# Side-chain changes in a minibinder against tRNA delta(2)-isopentenylpyrophosphate transferase

The target is tRNA delta(2)-isopentenylpyrophosphate transferase from Gracilibacillus boraciitolerans.

Target sequence: MTDYQRTQQSDSKYDFRIIGLEMNRKLLYERINKRVDQMIENGLIEEVNHYYQKGLADSQALRGIGYKEIIPYLQGEQSLEMTVELLKRNSRRFAKRQYTWFKNKMPVEWYPITEDNQEQVFQNILLDLEGFYKER

Starting binder, the first template: MIKIKEKEYKDENGDIVISVVMRDDDAGILIIMVVRFKEGEDAEEVRKLLKKYVSEFKEGLKEFFKNI

Predicted starting complex, target first:
């Protein structure tokens, strides 16, 4: 009977998964380069010029990727072609540093993707999540 | 551009399921967190852990911008 005097506590019972998509380097860089081209087409330079003309060139609003590369172009110190190349290069470098940071800071189950398997991997992740819920 | 979407629902066994999709298209990062736990058990611990990782996702992006 003495064993029944112990207070029983429920242990925490939860299932936690962190899933990340890992793009191969060539695919990642190609997408970044295309996105930069799209950002330019969608008015990135005009947006930066708007803040620049208001005297906000050093403001916190212009601390995002892209803004500091464009200011020398607006000042006439850099060609457009060089500006785009720097923007693409720095965006690729930033993405690599972010990716490395997350791999080291979070217990992520990484699923590699390629150009040919993005949809299939995404569907496999959905099935894994569905099975995760059902098995418990 | 950080985008975070959270969904919460109960499954057919009455367990609470939370999914959090965190993405930044500029960095090419997509992270999905999924947790399942029994209602009334350690909900505060689970929600705190989710907030921690959301905060670490945001912090990681801010730290790189500060150092560029």
């Amino acid at each position: 009977m003495t064993d029944y005097q112990r207070t029983q506590q429920s242990d925490s019972k939860y299932d936690f998964r962190i899933i990340g998509l890992e793009m191969n380097r060539k695919l990642l860089y190609e997408r970044i380069n295309k996105r930069v081209d799209q950002m330019i087409e969608n008015g990135l330079i005009e947006e930066v010029n708007h803040y620049y003309q208001k005297g906000l060139a050093d403001s916190q609003a212009l601390r995002g990727i892209g803004y500091k590369e464009i200011i020398p172009y607006l000042q006439g110190e850099q060609s457009l072609e060089m500006t785009v190349e720097l923007l693409k290069r720095n965006s690729r470098r930033f993405a690599k540093r972010q990716y490395t940071w997350f791999k080291n800071k979070m217990p992520v189950e990484w699923y590699p993707i390629t150009e040919d398997n993005q949809e299939q991997v995404f569907q496999n992740i959905l099935l894994d999540l569905e099975g995760f819920y059902k098995e418990r | 551009m950080i985008k975070i979407k959270e969904k919460e629902y109960k499954d057919e066994n009455g367990d609470i399921v939370i999914s959090v999709v965190m993405r930044d298209d500029d960095a090419g990062i997509l992270i999905i967190m999924v947790v399942r736990f029994k209602e009334g058990e350690d909900a505060e611990e689970v929600r705190k852990l989710l907030k921690k990782y959301v905060s670490e996702f945001k912090e990681g992006l801010k730290e790189f911008f500060k150092n560029i």

All structures and binding effects described here are computed estimates that await experimental testing.

## Candidate 1: V34R, E45H, F64D

Changing the binder by V34R, E45H and F64D leaves predicted affinity about the same, and the template stays. On the third strand, R34 keeps its backbone pairing with target R17 but exchanges packing on target F132 and Y133 for a hydrogen bond to the target L129 backbone. In the helix, H45 hydrogen-bonds to target Y14, while D64 gives up packing on target Q98 and W101 and forms a salt bridge with target R97. Polar gains may offset the lost packing.

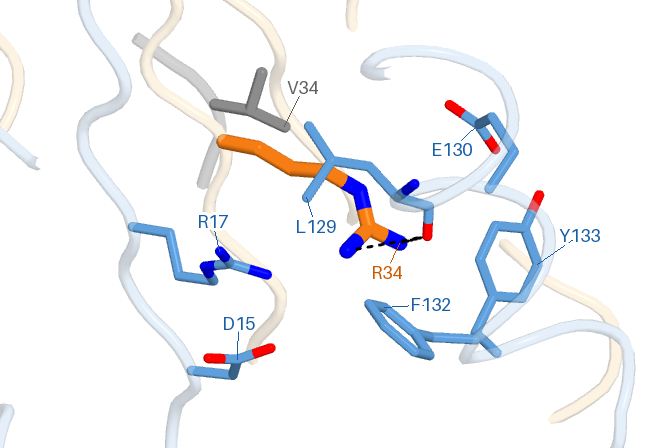
V34R near target R17, L129, F132 and Y133, with the old side chain gray, the new one orange and target residues blue. In every panel, a dashed line is a polar contact in that particular model; the discussion ignores those that don't recur across predictions.

## Candidate 2: A27T, Y53F

A27T with Y53F is predicted to weaken binding, so neither is retained. Loop residue 27 loses its contact with target Q98. The helix residue Y53 lies against target F16, I18, M106 and P107, whereas F53 contacts target Y4 instead. The hydroxyl may help seat the ring, although Y53F is not tested alone.

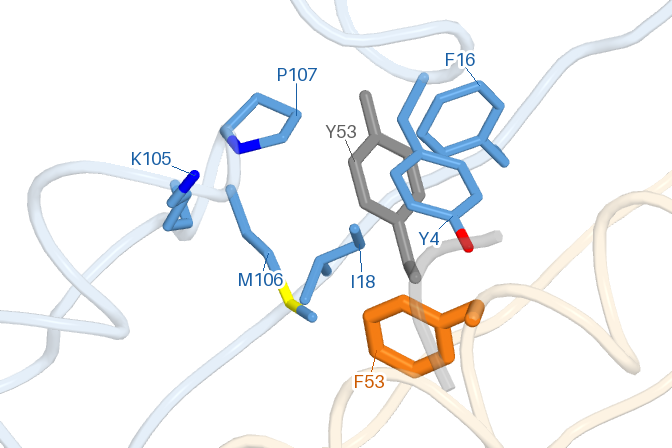
Y53F with target Y4, F16, I18, M106 and P107.

## Candidate 3: N13L, I29V

N13L and I29V have little effect on predicted binding and are set aside. Loop residue N13 only grazes target R136, and leucine makes no lasting contact. On the third strand, the shorter V29 loses target Y99 but still reaches target F102, suggesting that the Y99 contact is dispensable.

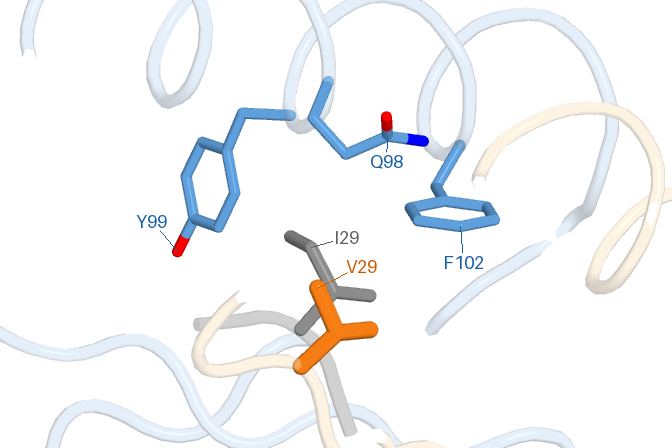
I29V beside target Q98, Y99 and F102.

## Candidate 4: I31V, I32F

The pair I31V and I32F is computed to be unfavorable, and the template stands. Shortening strand residue 31 preserves packing on target W110 but loses target F102. F32 keeps the backbone pairing with target I19 without adding steady packing. Binder M33 and V34 also lose target F16 and L129, respectively, so the strand's hydrophobic fit may be looser.

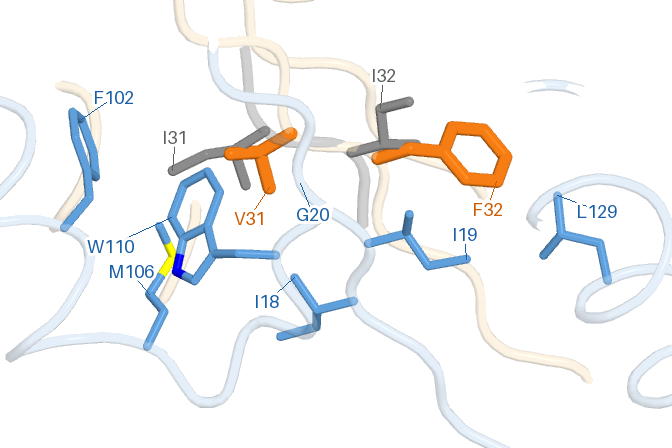
I31V and I32F with target I19, F102, W110 and L129.

## Candidate 5: D24E, I29Y, M33H

With D24E, I29Y and M33H, predicted affinity falls sharply, and the candidate is dropped. No reliable binding geometry emerges. In the template, D24 scarcely reaches target Q98, I29 rests on target Y99 and F102, and M33 on target F16 and I18. Bulkier or more polar groups may fit these hydrophobic sites poorly, but the cause cannot be assigned.

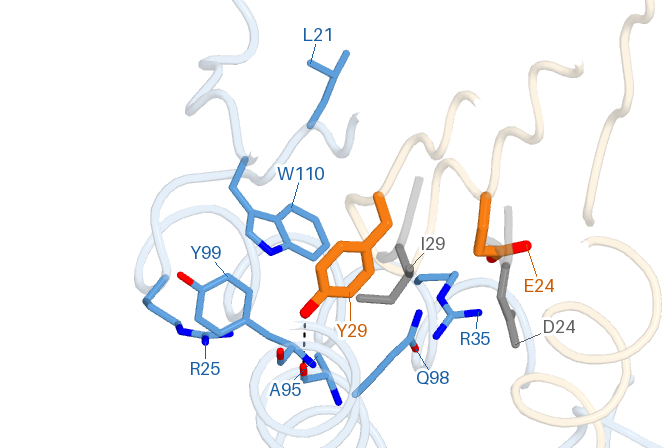
I29Y and D24E near target A95, Q98, Y99 and W110.

## Candidate 6: D15Y, G28F

D15Y and G28F are predicted to strengthen binding, and this candidate becomes the template. Y15, on the second strand, makes no steady target contact. At the start of the third strand, G28 only brushes target L28, whereas F28 packs against target M23, L28, R31, I32 and R35. Burying a ring among hydrophobic residues and arginine stems is the likeliest explanation, though the two changes are not separated.

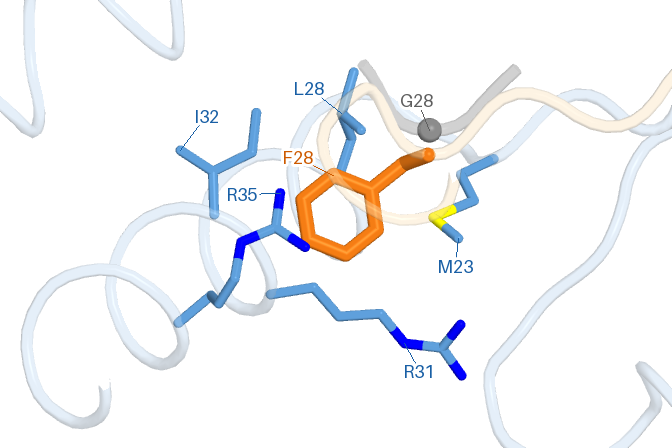
G28F among target M23, L28, R31, I32 and R35.

## Candidate 7: I32T, V34A, N67G

Together, I32T, V34A and N67G are predicted to destabilize the complex greatly and are discarded. Strand residues 32 and 34 keep their backbone pairing, A34 still packs on target L129 and Y133, and loop residue 67 has no steady contact in either form. Binder L61 and F65 lose target Q98 and I65, respectively, but the contacts do not account for so large an effect.

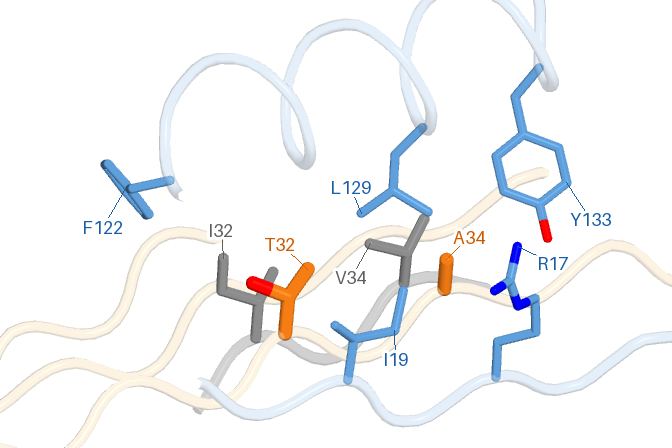
V34A and I32T with target R17, I19, L129 and Y133.

## Candidate 8: M33N, V34R, E59I

Predicted affinity falls with M33N, V34R and E59I, so the template is kept. The binder adopts a different pose. N33 leaves target F16 and I18 to hydrogen-bond with target Y14. R34 pairs its backbone with target D15 rather than R17, forming a salt bridge with the former while lying near the like charge of the latter. Helix residue 59 loses target W101. Since V34R is tolerated in candidate 1, losing a hydrophobic anchor at 33 may be what lets the strand slip.

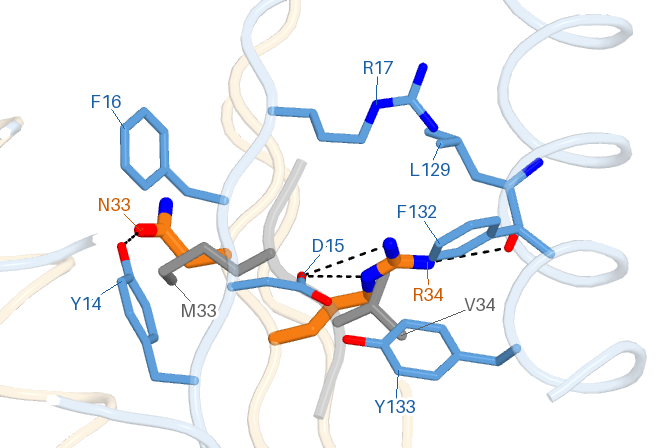
V34R and M33N near target Y14, D15, F16 and R17, with the old binder laid onto the new pose.

## Candidate 9: Y9V, F37M, F65Y

Y9V, F37M and F65Y are computed to be roughly neutral and are not adopted. First-strand residue 9 has no steady target contact before or after. M37 packs on target Y14, which F37 only skims, while helix residue 65 loses target I65 on becoming tyrosine. Small gains and losses may cancel.

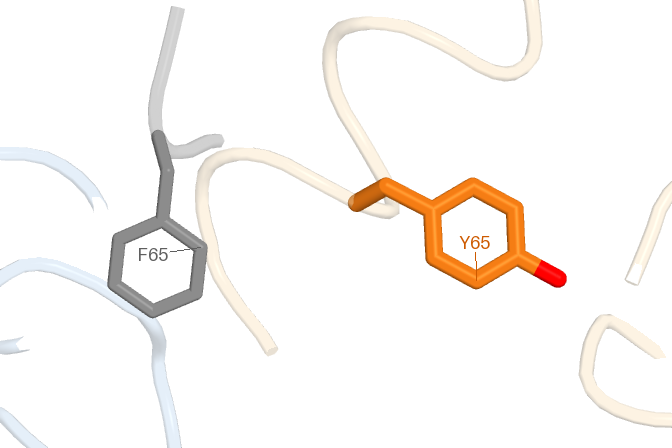
F65Y, with the old binder laid onto the new pose and no target residue close enough to draw.

## Candidate 10: D11N, A27T, M33L

The combination of D11N, A27T and M33L is predicted to stabilize the complex, and all three carry forward. Residues 11 and 27 previously lack steady contacts. Now N11 hydrogen-bonds to the target Y133 backbone, plausibly because its amide can donate a hydrogen bond, and T27 packs on target F94 and A95. L33 preserves the hydrophobic contact with target F16 and I18. A27T makes no such contacts in candidate 2, so its role appears to depend on its surroundings.

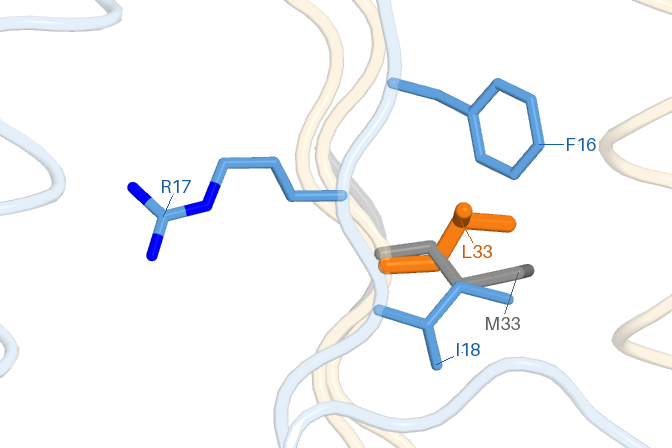
M33L beside target F16, R17 and I18.

## Candidate 11: L61T, F64A

Predicted affinity rises with L61T and F64A, giving a new template. L61 packs on target Q98 and F102, whereas T61 hydrogen-bonds to Q98 and packs on target F94. F64 has no steady contact in the preceding template, but A64 sits against target F94, R97 and Q98. Binder D24 also gains a hydrogen bond to target Q98. The smaller side chains may let the helix settle closer.

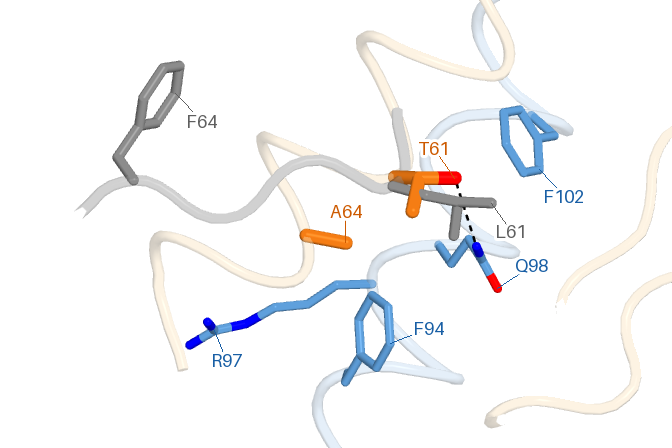
L61T and F64A facing target F94, R97, Q98 and F102.

## Candidate 12: I32T, E56D

I32T with E56D leaves predicted binding essentially unchanged, and the template remains. T32 maintains backbone pairing with target I19, while the shorter helix residue D56 largely withdraws from target M106. Tolerance of I32T here suggests that it does not alone explain candidate 7.

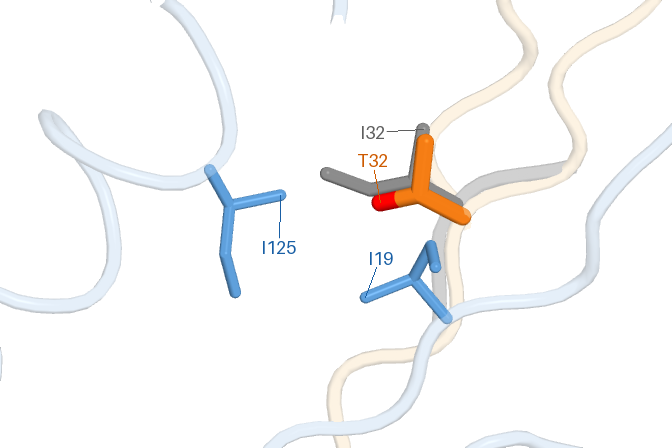
I32T near target I19 and I125.

## Candidate 13: N13H, G40E

N13H and G40E are computed to be strongly unfavorable and are rejected. H13 packs on target Y133 and K134, where N13 makes only glancing contact with target K134 and E135. Loop residue 40 has no steady contact either way. Binder V17 loses target Y133, and binder D24 loses target Q98. Replacing glycine could strain the loop, but the contacts leave the size of the effect unexplained.

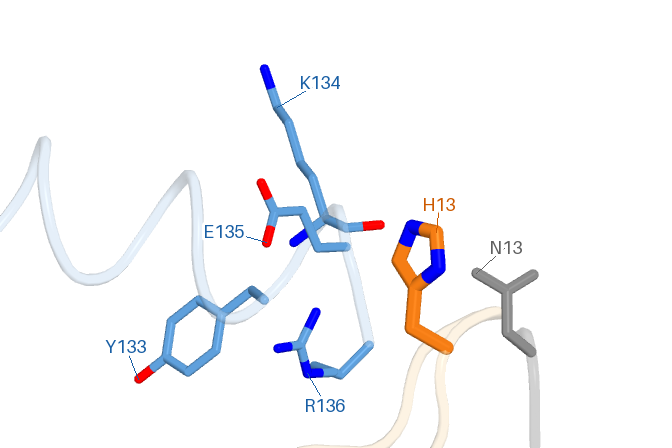
N13H beside target Y133, K134, E135 and R136.

## Candidate 14: Y9W, V34A, F57L

Y9W, V34A and F57L are predicted to strengthen binding and enter the template. The larger W9 reaches target Y133, which also gains a hydrogen bond from binder S19. A34 retains its backbone pairing and its packing on target F132 and Y133. In the helix, L57 keeps target F102 and adds M106. The added packing may explain the gain, and alanine at 34, also present in candidate 7, is evidently acceptable in this setting.

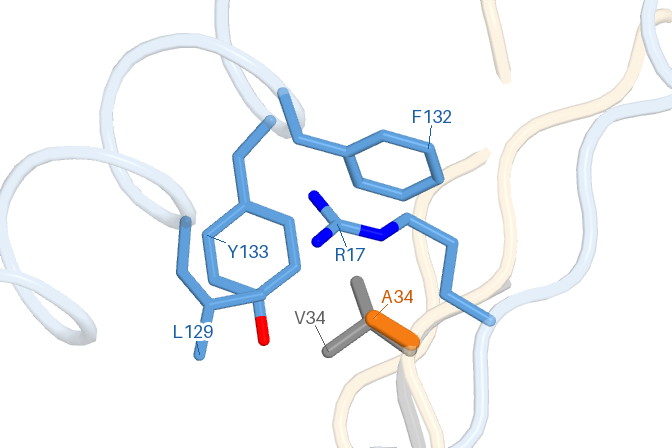
V34A with target R17, L129, F132 and Y133.

## Candidate 15: N13T, E45W, L57S

N13T, E45W and L57S are predicted to weaken binding severely and are not kept. The complex cannot be modelled with confidence. In the template, N13 hydrogen-bonds to the target R136 backbone, E45 lightly touches target Y14, and L57 packs on target F102 and M106. Serine would cover that nonpolar patch poorly, though any of the changes could contribute.

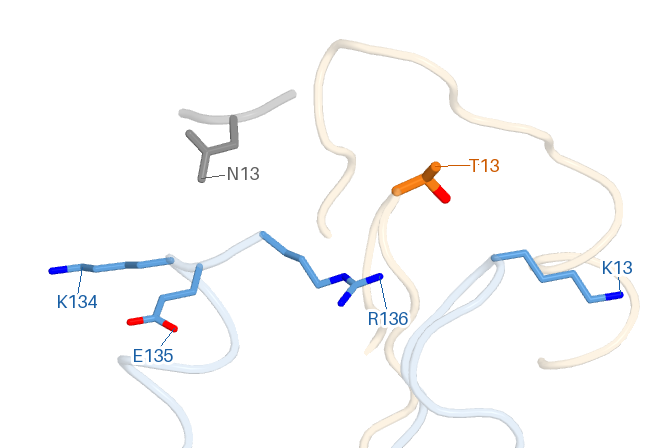
N13T near target K134, E135 and R136, with the variant laid onto the earlier design's pose.

## Candidate 16: Y53W, A64Q, I68V

With Y53W, A64Q and I68V, predicted affinity falls steeply, and the template is unchanged. W53 keeps target F16 and reaches Q8 but loses I18, M106 and P107. Q64 gains target W101 but loses target Q98 and a backbone hydrogen bond to target R97. The terminal V68 loses target R93 and R97. As in candidate 2, replacing Y53 empties most of its site, suggesting a specific fit for tyrosine.

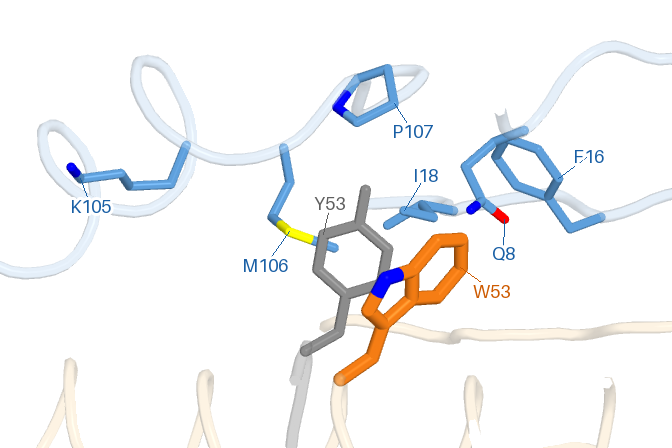
Y53W with target Q8, F16, I18, M106 and P107.

## Candidate 17: S19D, F37L, I68R

S19D, F37L and I68R make little difference to predicted affinity and are left out. On the strands, D19 preserves the hydrogen bond to target Y133, and L37 still packs on target Y14. R68 forms a salt bridge with target E69 but approaches the positive target K68 and loses packing on target R93 and R97. These effects may balance.

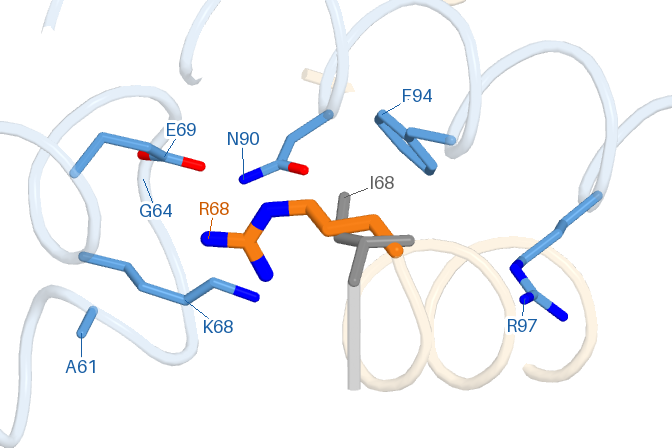
I68R near target K68, E69, N90, F94 and R97.

## Final design

Candidate 14 is the best overall, with a confidently modelled interface and much higher predicted affinity than the start. It carries Y9W, D11N, D15Y, A27T, G28F, M33L, V34A, F57L, L61T and F64A.

Final sequence: MIKIKEKEWKNENGYIVISVVMRDDDTFILIILAVRFKEGEDAEEVRKLLKKYVSELKEGTKEAFKNI

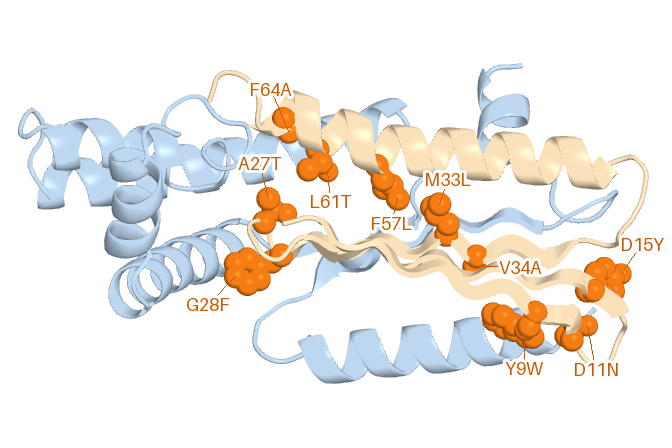
The final complex, with the target pale blue, the binder pale orange and side chains that differ from the start as orange spheres.

## What the predictions favor

The predictions favor a binder strand whose residues 30, 32, 34 and 36 pair through the backbone with target L21, I19, R17 and D15. Along it, they favor phenylalanine at 28 against target M23, L28 and I32, and nonpolar, unbranched or branched aliphatic side chains at 29, 31 and 33 over target F102, W110 and I18. Tryptophan at 9 and hydrogen-bonding groups at 11 and 19 suit target Y133.

On the binder helix, the favored pattern is tyrosine at 53 against target F16, I18, M106 and P107, a hydrophobic residue at 57 against target F102 and M106, and small residues at 61 and 64 facing target F94, R97 and Q98.

The predictions argue against replacing Y53, shortening I31, or placing polar side chains at 33 or 57, and candidates that introduce salt bridges at the changed residues show no net gain. Because every change is tested alongside others, these preferences remain inferences.